Mutations in a minibinder designed against an HTH marR-type domain-containing protein

The target is an HTH marR-type domain-containing protein.

Target sequence: MHNAVMHKRVMEPADAQAPPDAGTQASPEALMIAVEQLVLYVRRSATTGGLSTAASSVLGFLGREGAYRLTDLARTQRVSQPNMTQLVTRLERAGLVRRTADSRDGRGVLVEATDAGMEVFRQRRTERTQALQQVVDRLTGPEQEAVRTALPALARAIHDLD

Starting binder sequence: SREEELKKAFDEALKNFFEENKEKSEKAIKEFFRELIKILKKFGYDKVTAEELAKILSKVGDGELFAGAIGIVRLNPKLFEEVLKE

Computed backbone of the complex, before any changes:
């Protein structure tokens, strides 16, 4: 509003244009918006108790990696230790994880997923997979092929950045 | 509303179960299921399956306690069926 040279807010000539529907012409900003919409849709479609993304990520990580120190878990999940402690406490209260003493370190606390935690994680993954498939089913055949090629490639690229 | 009252009744039962039962013995799970069935009957539900109960819990509540309850229900469908026949 304030930039008198510009027409305003986020400005931009892009605000005056229809979103591209060809995909191959999308700006980086349009791609980011599409990613955000897809992630939001998939998350909103998961109905298993409404677990937060953070809770689901923790359960999935513990299922793959086994028992993990709470301090290391906070670091790998990129959350503060107080926030991770609160999350683990809520998950433990709900029977989705358990804390055990770390026998190798007398002060350490290990966190691991319970069978109930893994069941909830698997069901949520199934729901999200079905939600994603519903979106993909609405695309053209060539678009479906592009998604099936591009998404795994993106996941590999992200993995390589670690 | 009726749905809000159902959520509150479940929430109370879930808090009691998870706070009182660190070890999830079969006896504790059966008692929990009896409580859930009592709540369902009070609110007009008849003869729900374990899967239907899990869907009801997911619809009316959210958060870790409801997810935990859904997990218990889905892991123990035969035990839930056994309690229904009582």
């Amino acid at each position: 509003m304030h930039n008198a040279v510009m027409h305003k807010r986020v400005m931009e000539p892009a605000d005056a244009q229809a979103p591209p529907d060809a995909g191959t012409q999308a700006s980086p900003e349009a791609l980011m918006i599409a990613v955000e919409q897809l992630v939001l849709y998939v998350r909103r479609s998961a109905t298993t108790g409404g677990l937060s993304t953070a809770a689901s990520s923790v359960l999935g990580f513990l299922g793959r990696e086994g028992a993990y120190r709470l301090t290391d878990l906070a670091r790998t999940q990129r959350v503060s230790q107080p926030n991770m402690t609160q999350l683990v406490t809520r998950l433990e209260r709900a029977g989705l994880v358990r804390r055990t003493a770390d026998s190798r370190d007398g002060r350490g606390v290990l966190v691991e997923a319970t069978d109930a935690g893994m069941e909830v994680f698997r069901q949520r993954r199934t729901e999200r997979t079905q939600a994603l498939q519903q979106v993909v089913d609405r695309l053209t055949g060539p678009e479906q092929e592009a998604v099936r090629t591009a998404l795994p490639a993106l996941a590999r690229a992200i993995h390589d950045l670690d | 509303s009726r749905e809000e009252e159902l959520k509150k009744a479940f929430d109370e039962a879930l808090k009691n179960f998870f706070e009182e039962n660190k070890e999830k013995s079969e006896k504790a799970i059966k008692e929990f299921f009896r409580e859930l069935i009592k709540i369902l009957k009070k609110f007009g539900y008849d003869k729900v399956t374990a899967e239907e109960l899990a869907k009801i819990l997911s619809k009316v509540g959210d958060g870790e306690l409801f997810a935990g309850a859904i997990g218990i229900v889905r892991l123990n469908p035969k035990l839930f069926e056994e309690v229904l026949k009582e």

All structures and effects on binding described here are computed, not measured.

The first design puts aspartate in place of Phe18, in helix 1 of the binder, and is predicted to weaken binding greatly. The phenylalanine ring rests against target Arg93 and Ala94, whereas the mutant cannot be placed reliably on the target. A short, charged side chain probably cannot replace that broad nonpolar surface, even beside an arginine. The starting sequence remains the baseline.

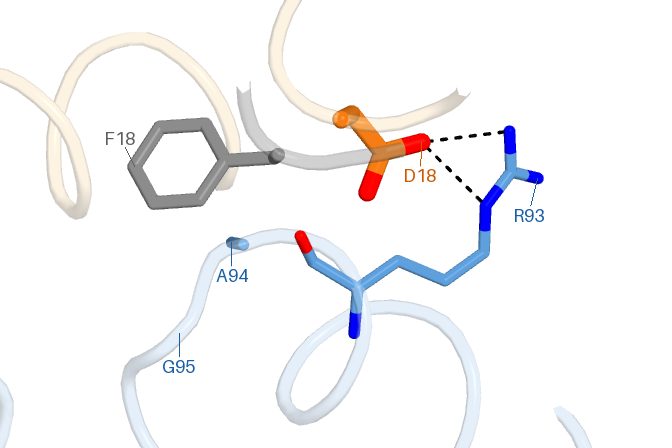
Aspartate in place of Phe18 near target Arg93, Ala94 and Gly95, with the old side chain gray, the new one orange and target residues blue. In every panel, a dashed line is a polar contact in that particular model; some don't hold up in repeat predictions, and the text doesn't count them.

With threonine in place of Leu65, in binder helix 4, computed binding goes down. Leucine sits against target Ala94, which threonine only grazes. The shorter, more polar side chain seems to cover the alanine methyl group less well.

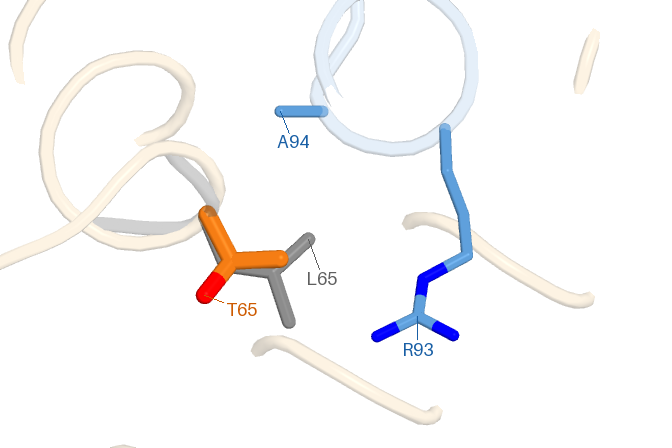
Threonine in place of Leu65, beside target Arg93 and Ala94.

Phenylalanine in place of Glu64, valine in place of Ile72 and aspartate in place of Arg74, all in helix 4, together lower computed binding sharply. In the baseline, Glu64 forms a salt bridge with target Arg90 and contacts Leu91, Ile72 brushes target Ala116, and Arg74 lies against target Glu119 and Gln123. The mutant yields no dependable complex. Repulsion between the new aspartate and Glu119 is plausible, but the mutations cannot be judged separately.

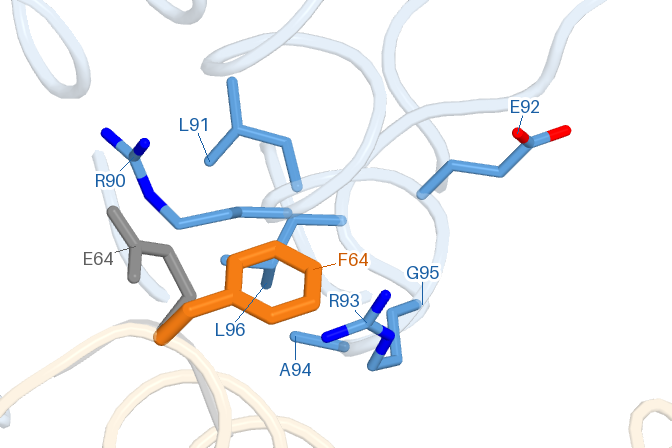
Phenylalanine in place of Glu64, overlaid on the baseline pose beside target residues Arg90 to Leu96.

Combining tyrosine in place of Phe18, glutamine in place of Leu65 and isoleucine in place of Leu75 is predicted to weaken binding. Tyrosine keeps the ring's contacts and adds a hydrogen bond to the backbone of target Ala94, while isoleucine retains leucine's contacts with target Asp115, Ala116 and Glu119. Glutamine, like threonine before it, hardly reaches Ala94. That loss may outweigh the new hydrogen bond, although this design does not isolate it.

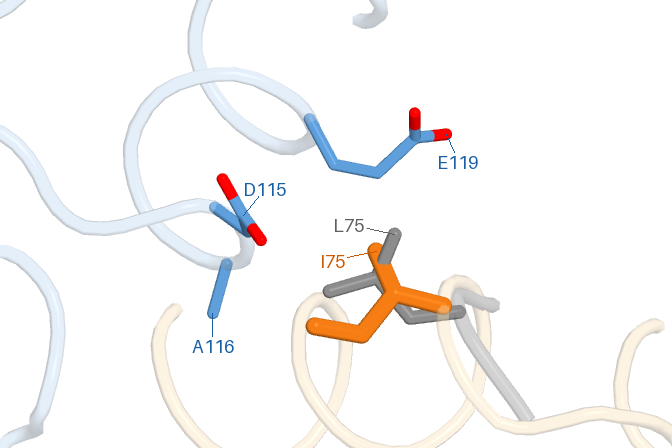
Isoleucine in place of Leu75, with target Asp115, Ala116 and Glu119.

Alanine in place of Leu75, in helix 4, is predicted to strengthen binding. Of leucine's partners on the target, Asp115, Ala116 and Glu119, alanine keeps only Asp115. Elsewhere, binder Ala67 gains contact with target Gly49, binder Phe18 loses contact with target Arg93, and binder Ser58 loses its hydrogen bond to the backbone of target Thr47. These contacts do not explain the gain, though a smaller side chain may let the helix settle differently. This design becomes the baseline.

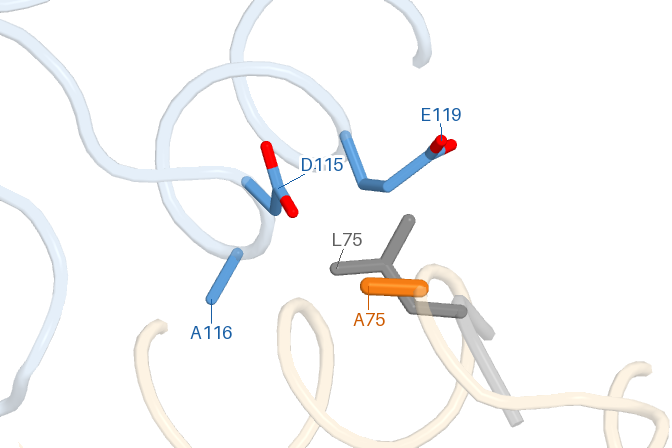
Alanine in place of Leu75, with target Asp115, Ala116 and Glu119.

Computed binding falls steeply with valine in place of Gly71. This helix 4 glycine lightly touches target Ala116, Glu119 and Val120, and valine presses against the same residues. The Ser58 hydrogen bond returns, as does the contact of binder Glu64 with target Leu91, but binder Ala67 leaves target Gly49 and binder Arg74 leaves target Glu119 and Gln123. The branched side chain probably acts as a wedge, gaining local contact while displacing the helix.

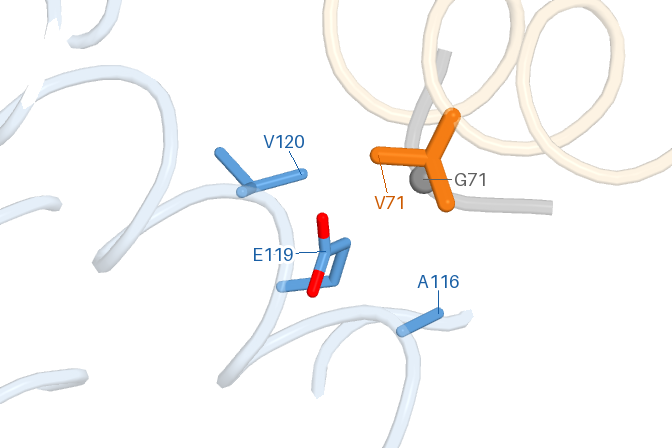
Valine in place of Gly71, facing target Ala116, Glu119 and Val120.

A design with asparagine in place of Asp62, lysine in place of Glu64 and alanine in place of Gly68 is predicted to weaken binding greatly. In the baseline, loop residue Asp62 skims target Gly49 and Gly50, Glu64 pairs with target Arg90, and Gly68 in helix 4 lies just within reach of target Ala94, Leu96 and Ala116. The mutant's position on the target is uncertain. A positive charge facing Arg90 and added bulk at position 68 could each contribute.

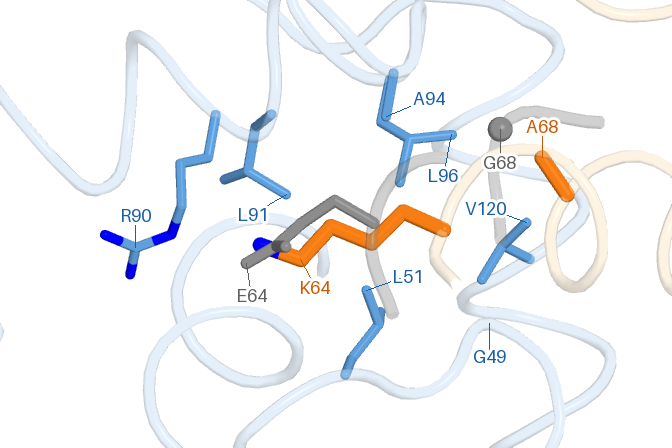
Lysine in place of Glu64 and alanine in place of Gly68, with target residues including Arg90, Leu91, Ala94 and Leu96.

With alanine in place of Lys24, valine in place of Leu65 and arginine in place of Gly71, computed binding drops sharply. Lys24, in a binder loop, has only a glancing contact with target Gly95, while Leu65 covers target Ala94. No reliable bound arrangement emerges for the mutant. Crowding by arginine near target Ala116 and Val120 would fit the earlier result at position 71, but the other mutations may share the responsibility.

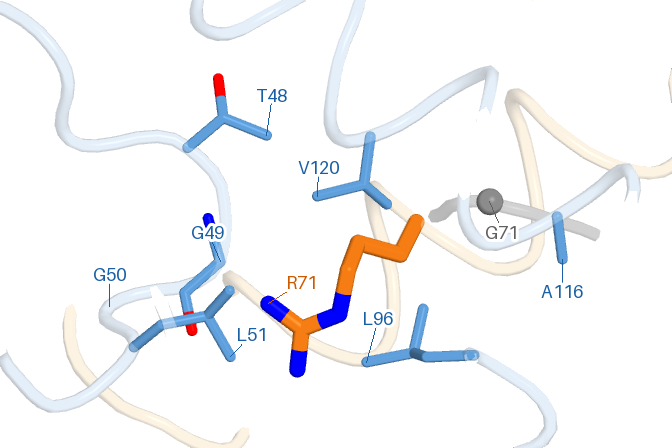
Arginine in place of Gly71, overlaid on the baseline pose near target Thr48 to Leu51, Leu96, Ala116 and Val120.

Isoleucine in place of Glu64 leaves computed binding essentially unchanged. The salt bridge to target Arg90 gives way to packing against Arg90, Leu91 and Ala94. Nonpolar contact apparently compensates for the lost charge pair, so this position need not be acidic. The baseline keeps glutamate.

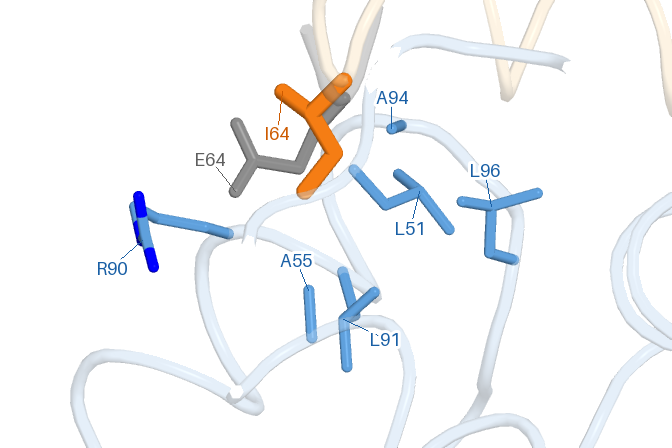
Isoleucine in place of Glu64, among target residues including Leu51, Arg90, Leu91 and Ala94.

On its own, alanine in place of Gly68 is predicted to weaken binding severely. The added methyl group turns light contact with target Ala94 and Leu96 into firm packing, but farther along the helix binder Arg74 loses target Glu119 and binder Ala75 loses target Asp115. As at position 71, the absence of a side chain appears to let helix 4 lie close to the target.

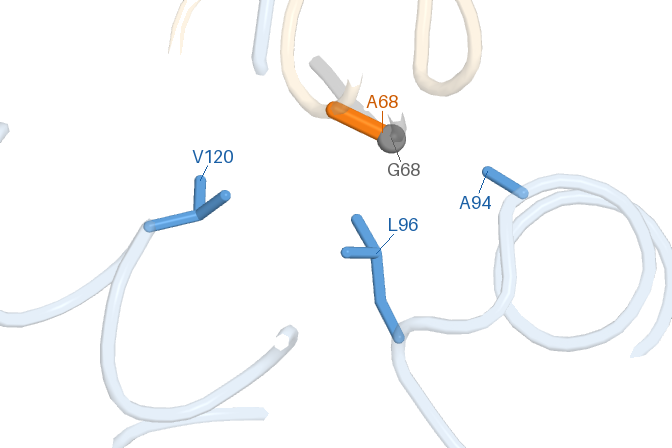
Alanine in place of Gly68, facing target Ala94, Leu96 and Val120.

Valine in place of Gly63, in the loop before helix 4, brings a large fall in computed binding. The glycine forms a backbone-to-backbone hydrogen bond with target Gly49, and with valine the binder has no well-defined placement. Glycine may permit a turn, or a closeness of the two backbones, that a branched residue cannot.

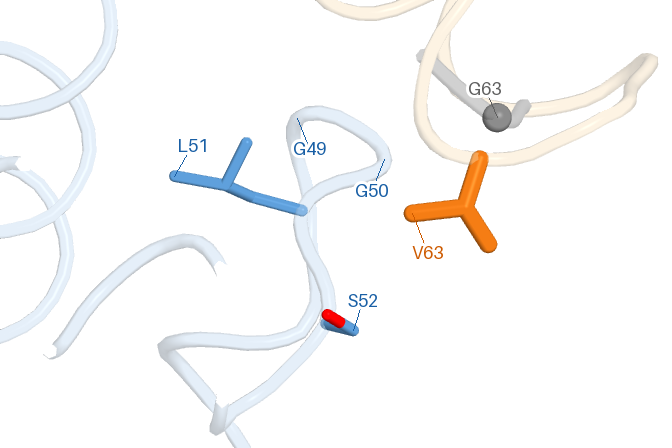
Valine in place of Gly63, beside target Gly49, Gly50, Leu51 and Ser52.

With lysine in place of Glu19, methionine in place of Ile72 and alanine in place of Arg74, computed binding goes up. Loop residue 19 gives up a salt bridge with target Arg93 and now only brushes it. Methionine, like isoleucine, scarcely meets target Ala116, and alanine keeps contact with target Glu119 but not Gln123. Meanwhile, binder Asn21 gains contact with target Glu92, and binder Gly63 gains a backbone hydrogen bond with target Gly50. A small adjustment in overall fit may account for the benefit, which cannot be assigned to any one mutation. All three join Ala75 in the baseline.

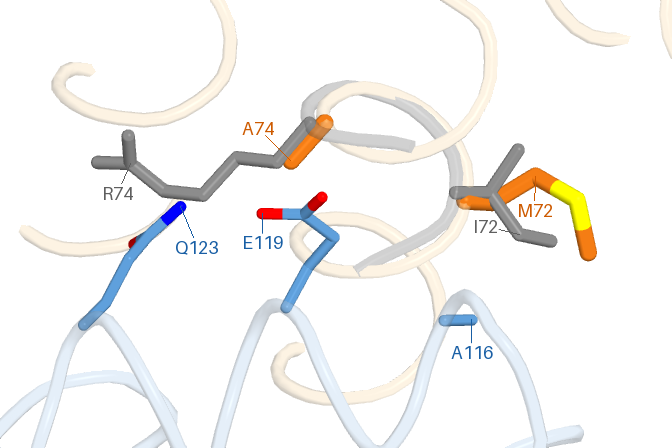
Alanine in place of Arg74 and methionine in place of Ile72, with target Ala116, Glu119 and Gln123.

Glutamate in place of Asn21, leucine in place of Asp62 and threonine in place of Ala67 are together predicted to weaken binding greatly. In the baseline, Asn21 lies against target Glu92 and Arg93 and hydrogen bonds to the Arg93 backbone. Asp62 rests on target Gly50, and Ala67, in helix 4, fits against target Gly49 and Leu51. The mutant gives no trustworthy complex. Glutamate might be repelled by Glu92, or threonine might crowd the target loop, but the cause is unresolved.

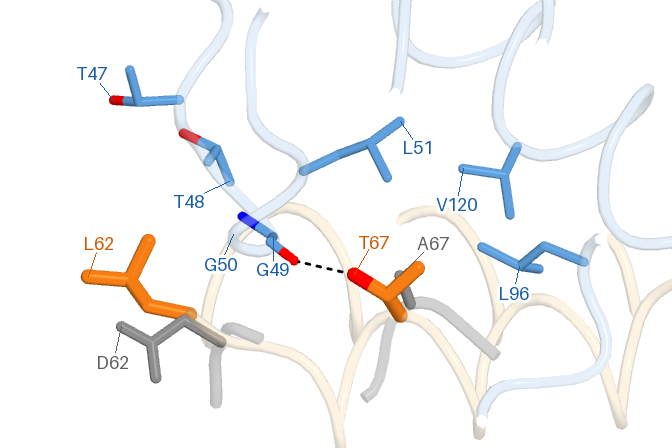
Threonine in place of Ala67 and leucine in place of Asp62, near target Thr47 to Leu51, Leu96 and Val120.

A design with histidine in place of Phe18, threonine in place of Ala67 and isoleucine in place of Ala75 has far lower computed binding. Its structure is too uncertain to assign contacts. Histidine offers a smaller, more polar ring to target Arg93 and Ala94, threonine adds bulk beside target Gly49 and Leu51, and isoleucine restores a large side chain near target Asp115. Any of these could be costly.

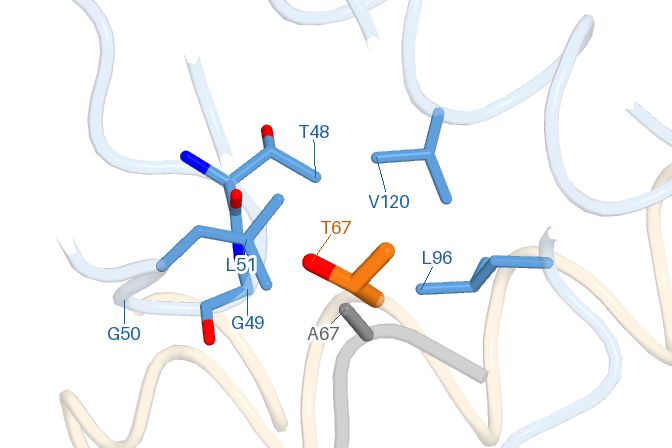
Threonine in place of Ala67, overlaid on the baseline pose near target Thr48 to Leu51, Leu96 and Val120.

Arginine in place of Glu64 is predicted to weaken binding drastically. The acidic partner of target Arg90 is removed, and no convincing bound structure is found. Because isoleucine is tolerated here, loss of the salt bridge alone is an unlikely cause. Repulsion between the arginines, or the length of the new side chain, fits better and agrees with the design containing Lys64.

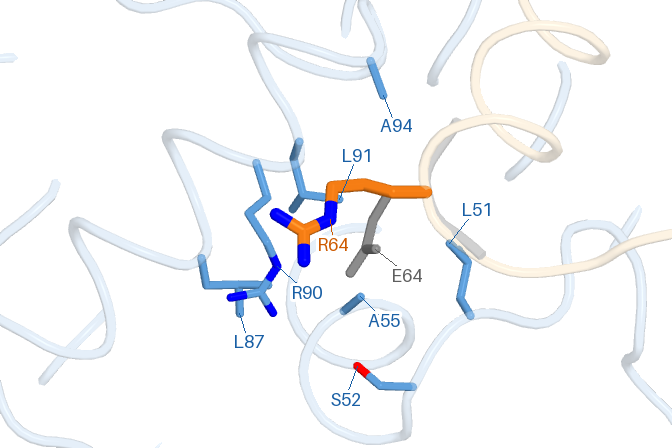
Arginine in place of Glu64, overlaid on the baseline pose with target residues including Leu51, Leu87, Arg90 and Leu91.

With alanine in place of Lys19, threonine in place of Ser58 and valine in place of Leu65, computed binding stays about level. Residue 19 loses its faint contact with target Arg93, and valine maintains packing against target Ala94. In helix 3, where serine only skims the target loop, threonine sits against Thr47 and Thr48 and hydrogen bonds to the Gly49 backbone. However, binder Asp62 loses target Gly50, and binder Gly63 loses its backbone hydrogen bonds to Gly49 and Gly50. The gains and losses may cancel, and the mutations are not carried forward.

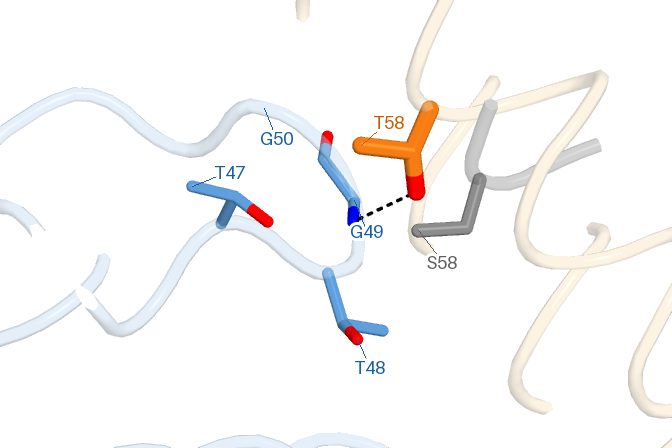
Threonine in place of Ser58, beside target Thr47, Thr48, Gly49 and Gly50.

Glutamate in place of Ser58, methionine in place of Asp62 and isoleucine in place of Gly68 send computed binding sharply down. In the baseline, Ser58 and Asp62 border the target loop from Thr47 to Gly50, and Gly68 grazes target Ala94 and Leu96. The mutant cannot be positioned with any certainty. Since even alanine is disfavored at position 68, isoleucine is a likely obstacle, although the other mutations may contribute.

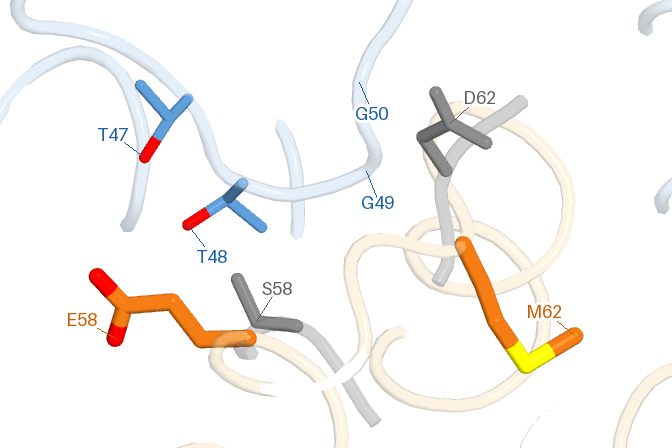
Glutamate in place of Ser58 and methionine in place of Asp62, overlaid on the baseline pose beside target Thr47 to Gly50.

The best design overall has lysine in place of Glu19, methionine in place of Ile72, and alanine in place of both Arg74 and Leu75. It is predicted to bind more strongly than the starting design, and its interface is modelled with confidence.

Final binder sequence: SREEELKKAFDEALKNFFKENKEKSEKAIKEFFRELIKILKKFGYDKVTAEELAKILSKVGDGELFAGAIGMVAANPKLFEEVLKE

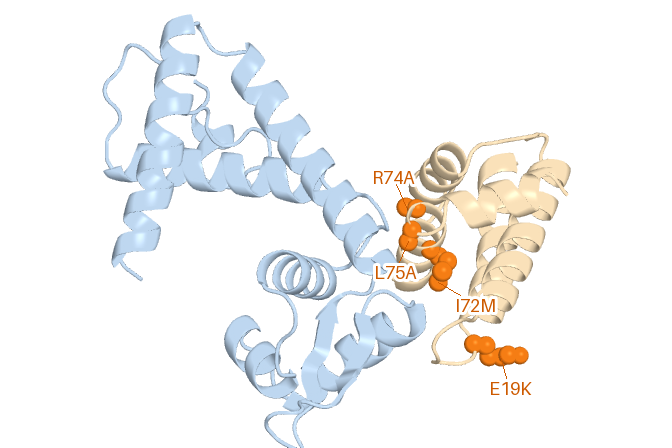
The whole final complex, with the target pale blue, the binder pale orange and the side chains that differ from the start shown as orange spheres.

The predictions favor a binder whose helix 4 lies close to the target and presents small residues to it. Glycine is preferred at binder positions 68 and 71, where larger side chains add local contact but lose it elsewhere. Alanine is preferred to leucine at position 75, against target Asp115. Alanine also fits at position 67, against target Gly49 and Leu51, and at position 74, against target Glu119, although the evidence for both comes from combined mutations. Along the target loop, the models favor keeping binder Gly63 for its backbone hydrogen bonds to Gly49 and Gly50. Binder Asp62 and the unmutated Ile70 add contacts with target Gly50 and Thr48, respectively.

Against the target helix bearing Arg90 to Ala94, the predictions favor phenylalanine at binder position 18, a nonpolar residue such as leucine or perhaps valine at position 65, and either glutamate or isoleucine at position 64, with binder Asn21 supplying a hydrogen bond to the target backbone. They argue against aspartate at position 18, polar residues at position 65, a positive charge facing target Arg90, and added bulk at binder positions 63, 68 and 71.